Researcher: The target is a phage tail assembly chaperone from Halodesulfovibrio aestuarii, or possibly one domain of it.

Target sequence: MSEPTVNEITLIKPITVDGETISTVSMREAIVSDHLEAADMAGPNASNARYEACLLSQLTDIPFGVFVKMPEANYFKLMQEYQDMGKSQSAPMISDAPVSSSANNPDND

Starting binder, a 68-residue minibinder: PAAREAFRDGSSPEERARLRQILDRRQAQVDEERAQAERDGDERMLRILDFRQGFINYTRRFYLGEPQ

Predicted structure:
Amino acid sequence: MSEPTVNEITLIKPITVDGETISTVSMREAIVSDHLEAADMAGPNASNARYEACLLSQLTDIPFGVFVKMPEANYFKLMQEYQDMGKSQSAPMISDAPVSSSANNPDND
Amino acid sequence: PAAREAFRDGSSPEERARLRQILDRRQAQVDEERAQAERDGDERMLRILDFRQGFINYTRRFYLGEPQ
Repeated sequence: MSEPTVNEITLIKPITVDGETISTVSMREAIVSDHLEAADMAGPNASNARYEACLLSQLTDIPFGVFVKMPEANYFKLMQEYQDMGKSQSAPMISDAPVSSSANNPDND
Repeated sequence: PAAREAFRDGSSPEERARLRQILDRRQAQVDEERAQAERDGDERMLRILDFRQGFINYTRRFYLGEPQ
């Protein structure tokens, strides 16, 4: 029953991957090593856009060449969904951060 | 054992330090891009940079435990 977090995302505009038209993609939760691999793919002098595309391509399994040619609306939806993924989880990846206002207390009024 | 040092994703302190260095570089690029966009009056780029700043901030907080 415990599975990695995967969100199914409906694209704003369908894309073509290997001759197949798709309207949805699955995005899994990233781990630290995904960021390291994205940085290696992008290169040490890559733009932020290239780094982001490398990471999102890994999390969605969309080939990088397809990813960088997709409609801009799809790209921003995927960026937003990445950022929202942590917000939809009940807890961050860390437990010892100095976050005094939100420690263990769901009602912090 | 030292499971508290390895976050839920199994990352080591060394891997997290490397991610921090990567994000520091990404932040420097955001700062440069923002200065350029402000000089050019490029409001669309400024909105993109706000998303990009959020991406960096979220990653620092969620995967490294760093405040913003």

What is the site like?

Modeller: The binder's two helices lie against a helical target surface that includes H35, Y51, E52, M79 and Y82, flanked by target loops around A46 and M93. The structures are computed, as is every verdict on whether binding rises, falls or holds; nothing is measured. Each variant is compared with the template, meaning the best design so far.

Researcher: What would you expect the binder substitutions I22→V + R26→D + F55→I to do to binding?

Modeller: Probably weaken it greatly. In the template, I22 touches the target's L36, A39 and Y51, R26 hydrogen-bonds to its A46 and S47 backbone, and F55 rests against its E52, L55 and Y82. The variant has no reliable placement, so I can't describe new contacts or blame one substitution.

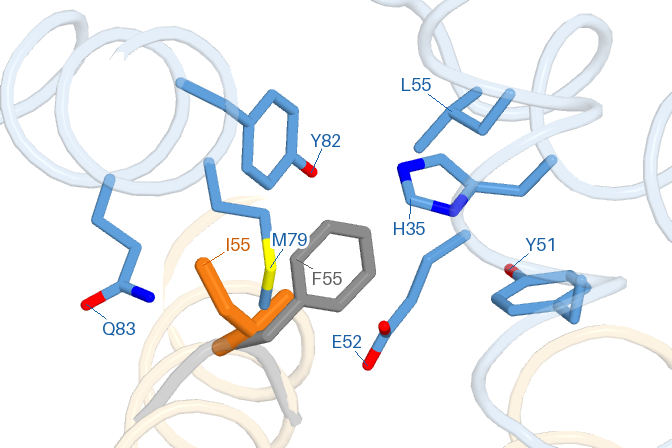
F55→I laid onto the template's pose near target Y51, E52, L55 and Y82, with the old side chain gray, the new one orange and target residues blue. In every panel, a dashed line is a polar contact in that particular model; the description keeps to bonds found in a majority of the models.

Researcher: Does the R52→H variant outperform the template?

Modeller: No, they are predicted to perform alike, so the template stays. Histidine keeps arginine's packing against the target's N48, A49 and E52, and trades the salt bridge with E52 for a hydrogen bond. A full positive charge seems unnecessary here.

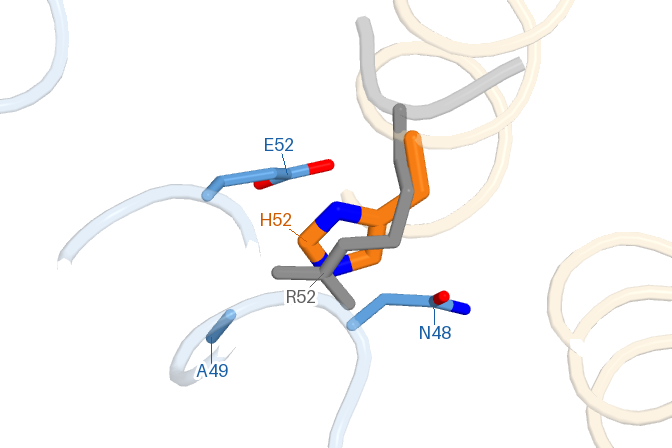
R52→H beside target N48, A49 and E52.

Researcher: Is binding impaired by R8→L + L19→D + R26→I?

Modeller: Yes, severely in the prediction, with no trustworthy pose. In the template, R8 touches the target's M93, and L19 its V32 and H35. Aspartate may put a charge against that partly nonpolar patch, and isoleucine's side chain cannot make R26's hydrogen bonds, but these possible costs can't be separated.

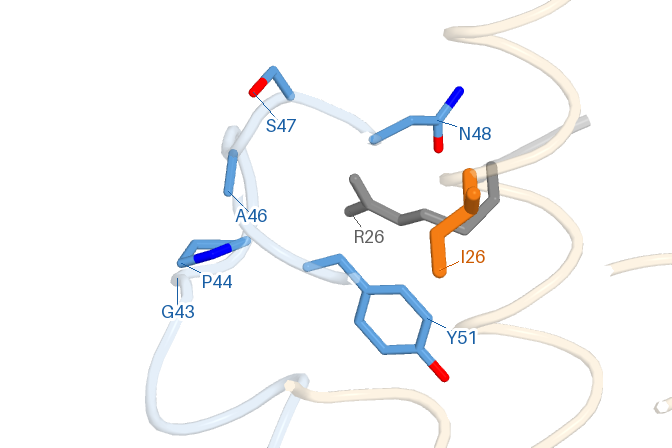
R26→I laid onto the template's pose near target A46, S47, N48 and Y51.

Researcher: What should R26→Q do to binding strength?

Modeller: Probably strengthen it, and this becomes the template. Arginine reached the target's A46 and S47 backbone. Glutamine instead hydrogen-bonds to the target's N48, keeping the existing main-chain bond to it and the packing against N48 and Y51. The binder's F55 also gains contact with Y51. I infer that a shorter, neutral amide fits this spot better.

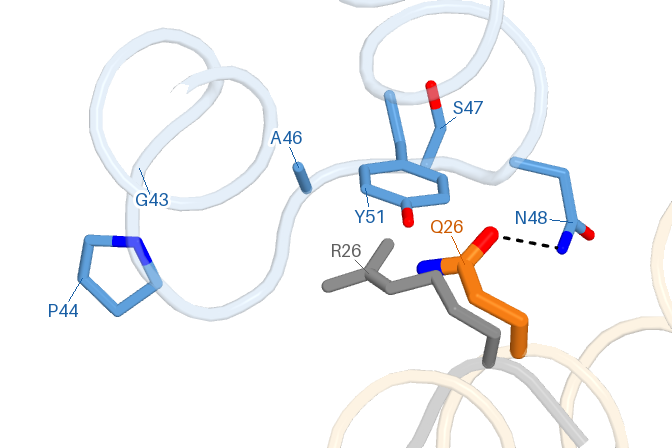
R26→Q beside target A46, S47, N48 and Y51.

Researcher: Does P1→N + F51→M + R52→H outperform the template?

Modeller: Yes, it is predicted to, and all three carry forward. Binder position 1 has no lasting contact either way. F51 touched the target's F76 and Q80, with a main-chain bond to Q83; flexible methionine lies against F76 and M79. H52 again swaps the salt bridge with target E52 for a hydrogen bond. That was neutral alone earlier, so the other substitutions or the combination may be responsible.

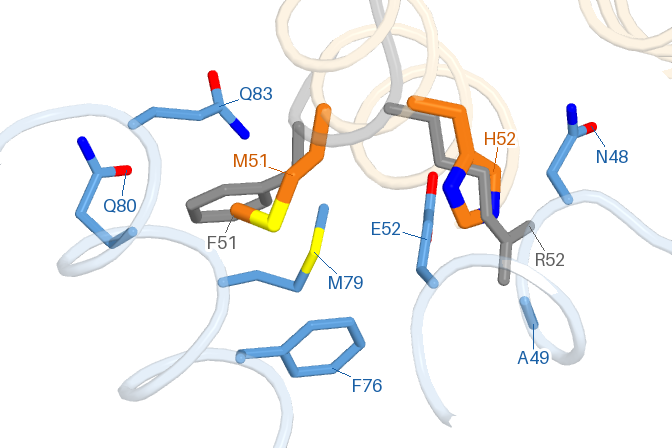
R52→H and F51→M near target E52, F76, M79 and Q83.

Researcher: Does I22→V + L23→Y + F55→H impair binding?

Modeller: Yes, the predicted loss is large. V22 keeps isoleucine's contacts with the target's A39 and Y51. Y23 hydrogen-bonds to the target's H35 and Y51, where leucine only grazed Y51. H55 gains a hydrogen bond to target E52 but loses phenylalanine's packing against H35, E52 and L55. A polar ring may suit that pocket poorly, though the added bulk at 23 could also matter.

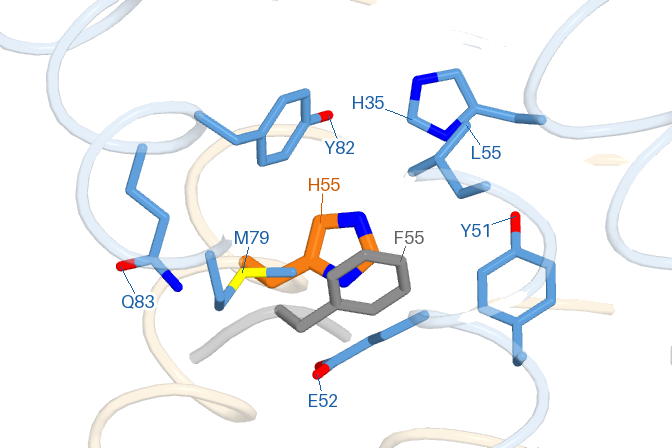
F55→H among target H35, Y51, E52, L55, M79 and Y82.

Researcher: What do you expect from T59→N?

Modeller: Probably no real change, so T59 stays. Threonine's packing against the target's H35 gives way to a hydrogen bond with its Y82, while the binder's Q26 loses bonds to target A46 and N48. Either small polar residue appears acceptable.

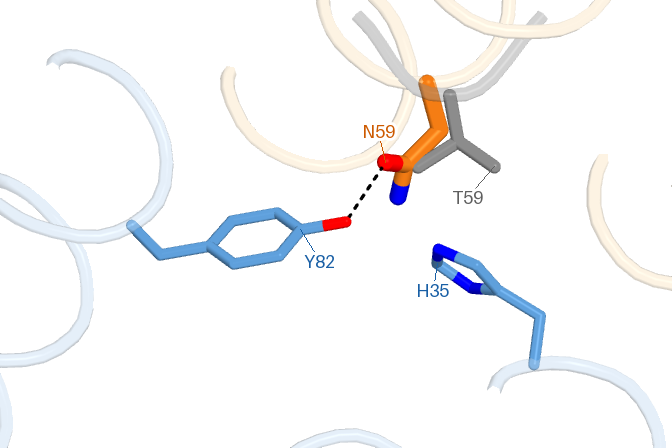
T59→N beside target H35 and Y82.

Researcher: Does R8→Y + Q26→R beat the template?

Modeller: No, it is predicted to do far worse. Neither residue at binder position 8 holds a contact. Arginine at 26 bonds to the target's P44, A46 and S47 backbone, but glutamine's bonds to N48 vanish, as does the binder's Q29 contact with N48. This fits the earlier preference for glutamine, although Y8 may contribute.

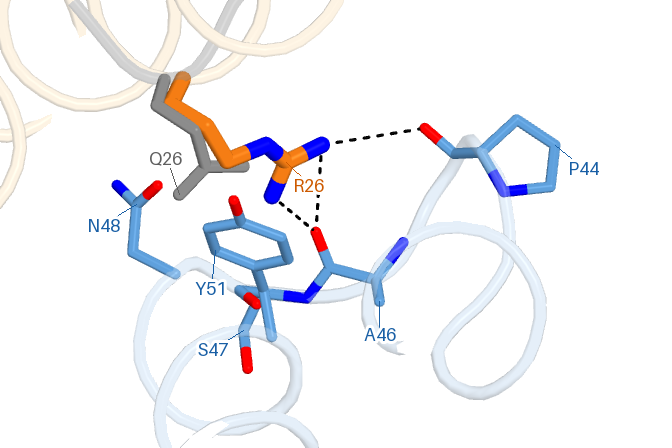
Q26→R beside target P44, A46, S47, N48 and Y51.

Researcher: Is binding impaired by R61→W + F62→Y?

Modeller: Not at all; it is predicted to be greatly enhanced, and both join the template. Near the end of the binder's second helix, Y62 keeps phenylalanine's contact with the target's G86 and adds packing and a hydrogen bond to its E29. A hydroxyl suits a carboxylate partner. Position 61 has no persistent contact before or after, but W61 could still share the credit.

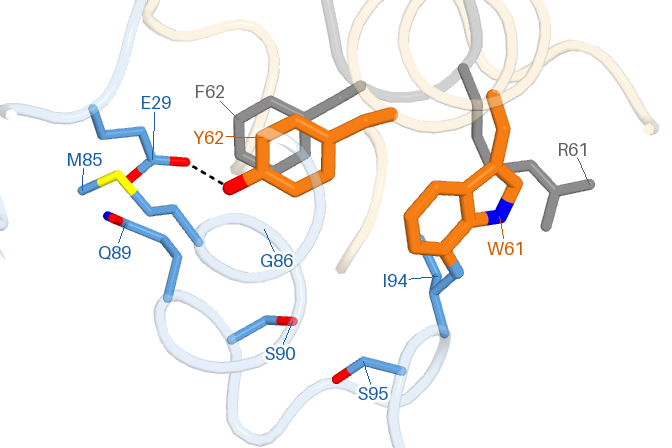
F62→Y and R61→W near target E29, G86 and Q89.

Researcher: What would R18→H + R44→E do?

Modeller: Probably nothing much, and neither is kept. H18 still touches the target's L36 but loses arginine's salt bridge to D40. E44 gives up the bridge to the target's E72. Meanwhile, the binder's Y62 gains contact with target P92 and M93. Those salt bridges look dispensable, perhaps because water competes for them.

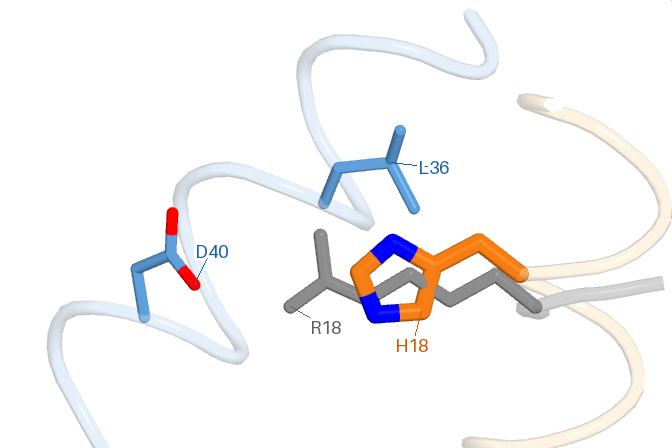
R18→H beside target L36 and D40.

Researcher: Does Q29→N + Y58→S outperform the template?

Modeller: No, it is expected to underperform. The binder's N29 still hydrogen-bonds to target N48 but loses glutamine's packing against S47 and N48. Y58 covered the target's Y82, Q83 and G86 and bonded to the G86 backbone, whereas serine touches only Q83. Losing the ring is a plausible cause, though not an isolated one.

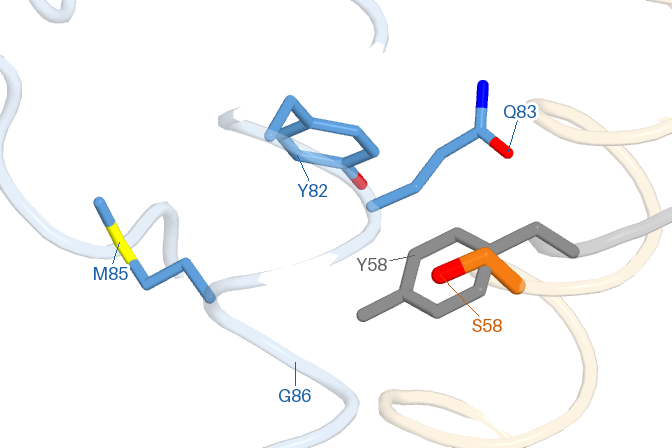
Y58→S beside target Y82, Q83 and G86.

Researcher: Does binding suffer with Q29→E + I48→H + F55→W?

Modeller: Yes, it is modelled as weaker. Glutamate keeps glutamine's contacts with the target's S47 and N48. H48 bonds to the target's E72 and packs against F76, which isoleucine only brushed. W55 keeps phenylalanine's partners and adds target L56, while the binder's M51 loses target Y75. These mostly richer contacts don't explain the decline.

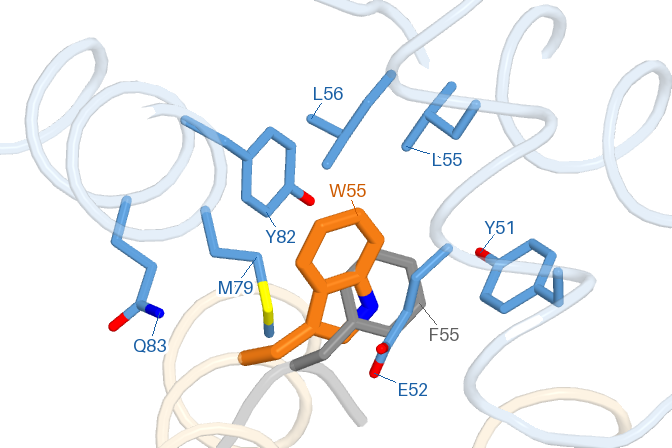
F55→W among target Y51, E52, L55, L56, M79 and Y82.

Researcher: What effect do you expect from R4→Y + R18→M?

Modeller: Probably none, so the template stands. Position 4, in the binder's opening loop, makes no sustained contact either way. M18 keeps the packing against the target's L36 without the salt bridge to D40, which again appears optional.

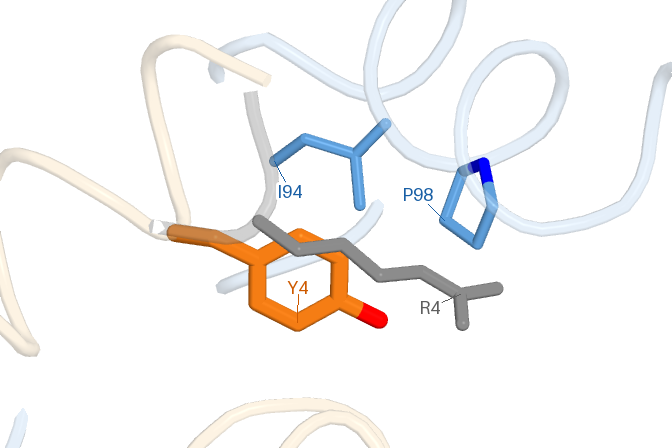
R4→Y with target I94 and P98.

Researcher: Does G10→Y + Q29→L outperform the template?

Modeller: Yes, in the prediction, and both are carried forward. Position 10 has no stable contact before or after. L29 still touches the target's S47 but gives up glutamine's contacts with N48. Elsewhere, the binder's R16 gains target I94, R25 bonds to the P44 backbone, and W61 meets P92. The benefit may be indirect, perhaps through leucine's tendency to favor helices, but neither substitution is isolated.

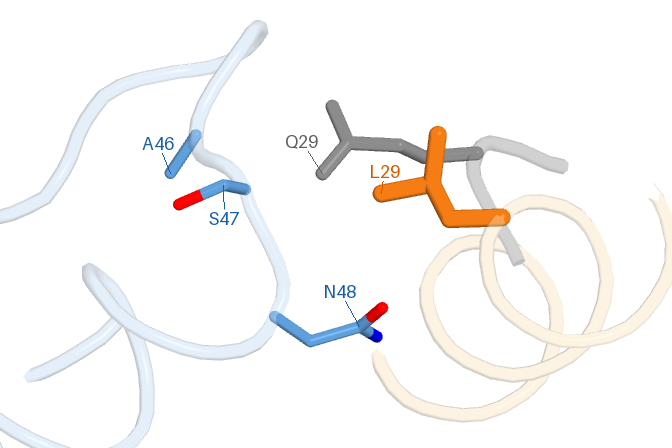
Q29→L beside target A46, S47 and N48.

Researcher: Is binding impaired by L64→D?

Modeller: Yes, the computed loss is large. Leucine only skims the target's I94, and aspartate makes no lasting contact. However, the binder's R16 also loses I94, and its W61 and Y62 lose target P92. I infer that L64 supports the arrangement that holds this target loop, and that a charge unsettles it.

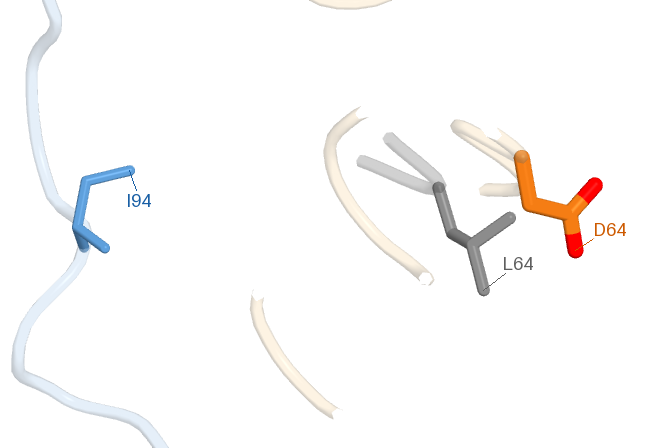
L64→D near target I94.

Researcher: What would you expect of F55→L?

Modeller: Probably much weaker binding. Leucine keeps contact with the target's E52, M79 and Y82, but no longer reaches its Y51 and L55. As the only substitution, it suggests that hydrophobicity alone is not enough and that the pocket favors phenylalanine's size and flat shape.

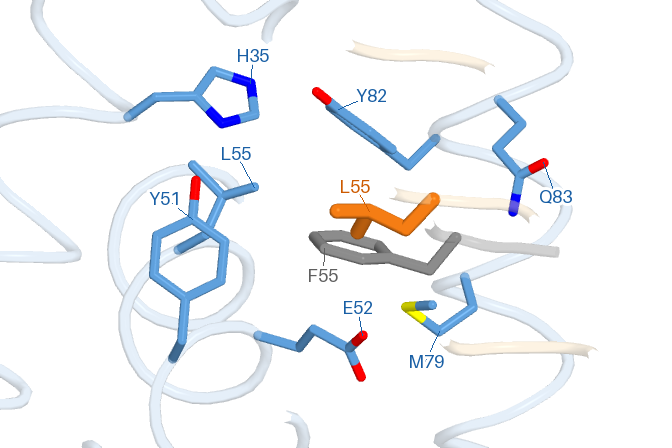
F55→L among target Y51, E52, L55, M79 and Y82.

Researcher: Does E5→L + E15→Q + M51→I do better than the template?

Modeller: No, they are predicted to perform alike, and none is kept. L5 loses glutamate's faint contact with the target's M1, and Q15 touches the target's L36 just as E15 did. I51 drops methionine's contact with target Y75 but keeps F76 and M79, so this patch seems to accept either nonpolar shape.

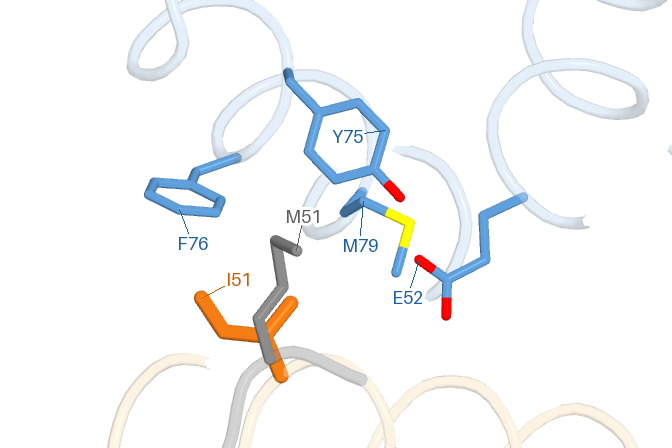
M51→I beside target Y75, F76 and M79.

Researcher: Does R25→T impair binding?

Modeller: No, it is predicted to be preserved, and the template keeps R25. Arginine hydrogen-bonds to the target's P44, N45 and A46 backbone and touches N45, while threonine holds none of these contacts. They apparently add little, perhaps because fixing a long, flexible side chain in place has its own cost.

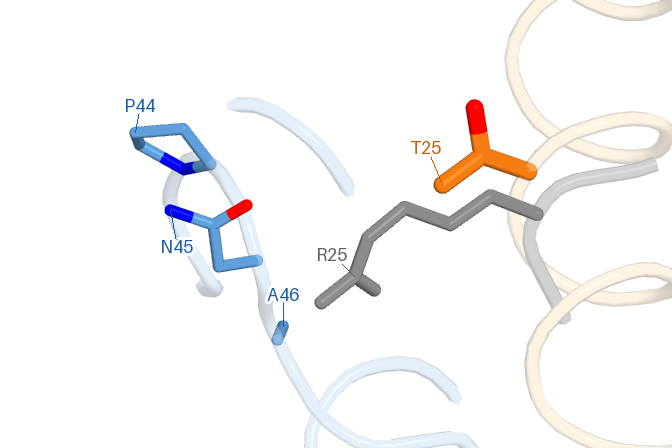
R25→T beside target P44, N45 and A46.

Researcher: Which design comes out best overall?

Modeller: The one carrying P1→N + G10→Y + R26→Q + Q29→L + F51→M + R52→H + R61→W + F62→Y. It is predicted to bind far better than the start, with a confidently modelled interface.

Final sequence: NAAREAFRDYSSPEERARLRQILDRQQALVDEERAQAERDGDERMLRILDMHQGFINYTRWYYLGEPQ

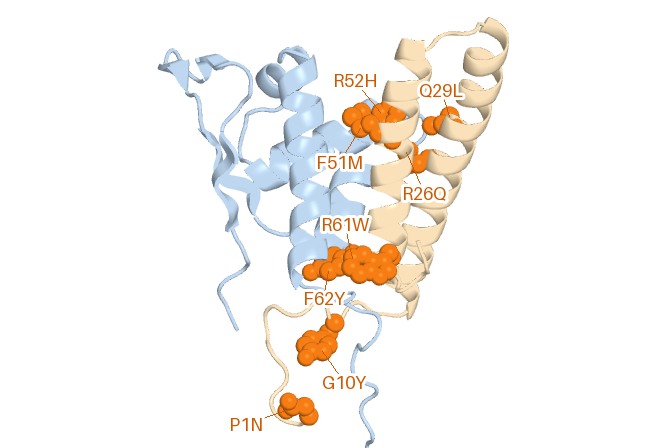
The final complex, with the target pale blue, the binder pale orange and side chains that differ from the start as orange spheres.

Researcher: What does this target want from a binder?

Modeller: The predictions favor phenylalanine at binder position 55, in the pocket of target Y51, E52, L55, M79 and Y82, and glutamine at 26, bonding to target N48. They favor Y62, reaching target E29, together with W61 by target P92, and leucine at 64 apparently supporting them. With less direct evidence, they favor Y58 against target Y82 and G86, nonpolar side chains at 19 and 22 on the first helix and at 51 against target F76 and M79, and L29 paired with Y10.

The salt bridges from binder positions 18, 44 and 52 look optional, as do R25's hydrogen bonds. The predictions argue against aspartate at 64, arginine at 26 and replacing F55, most clearly with leucine. They also caution against judging by contacts alone, since a variant can gain them and still be predicted to bind more weakly.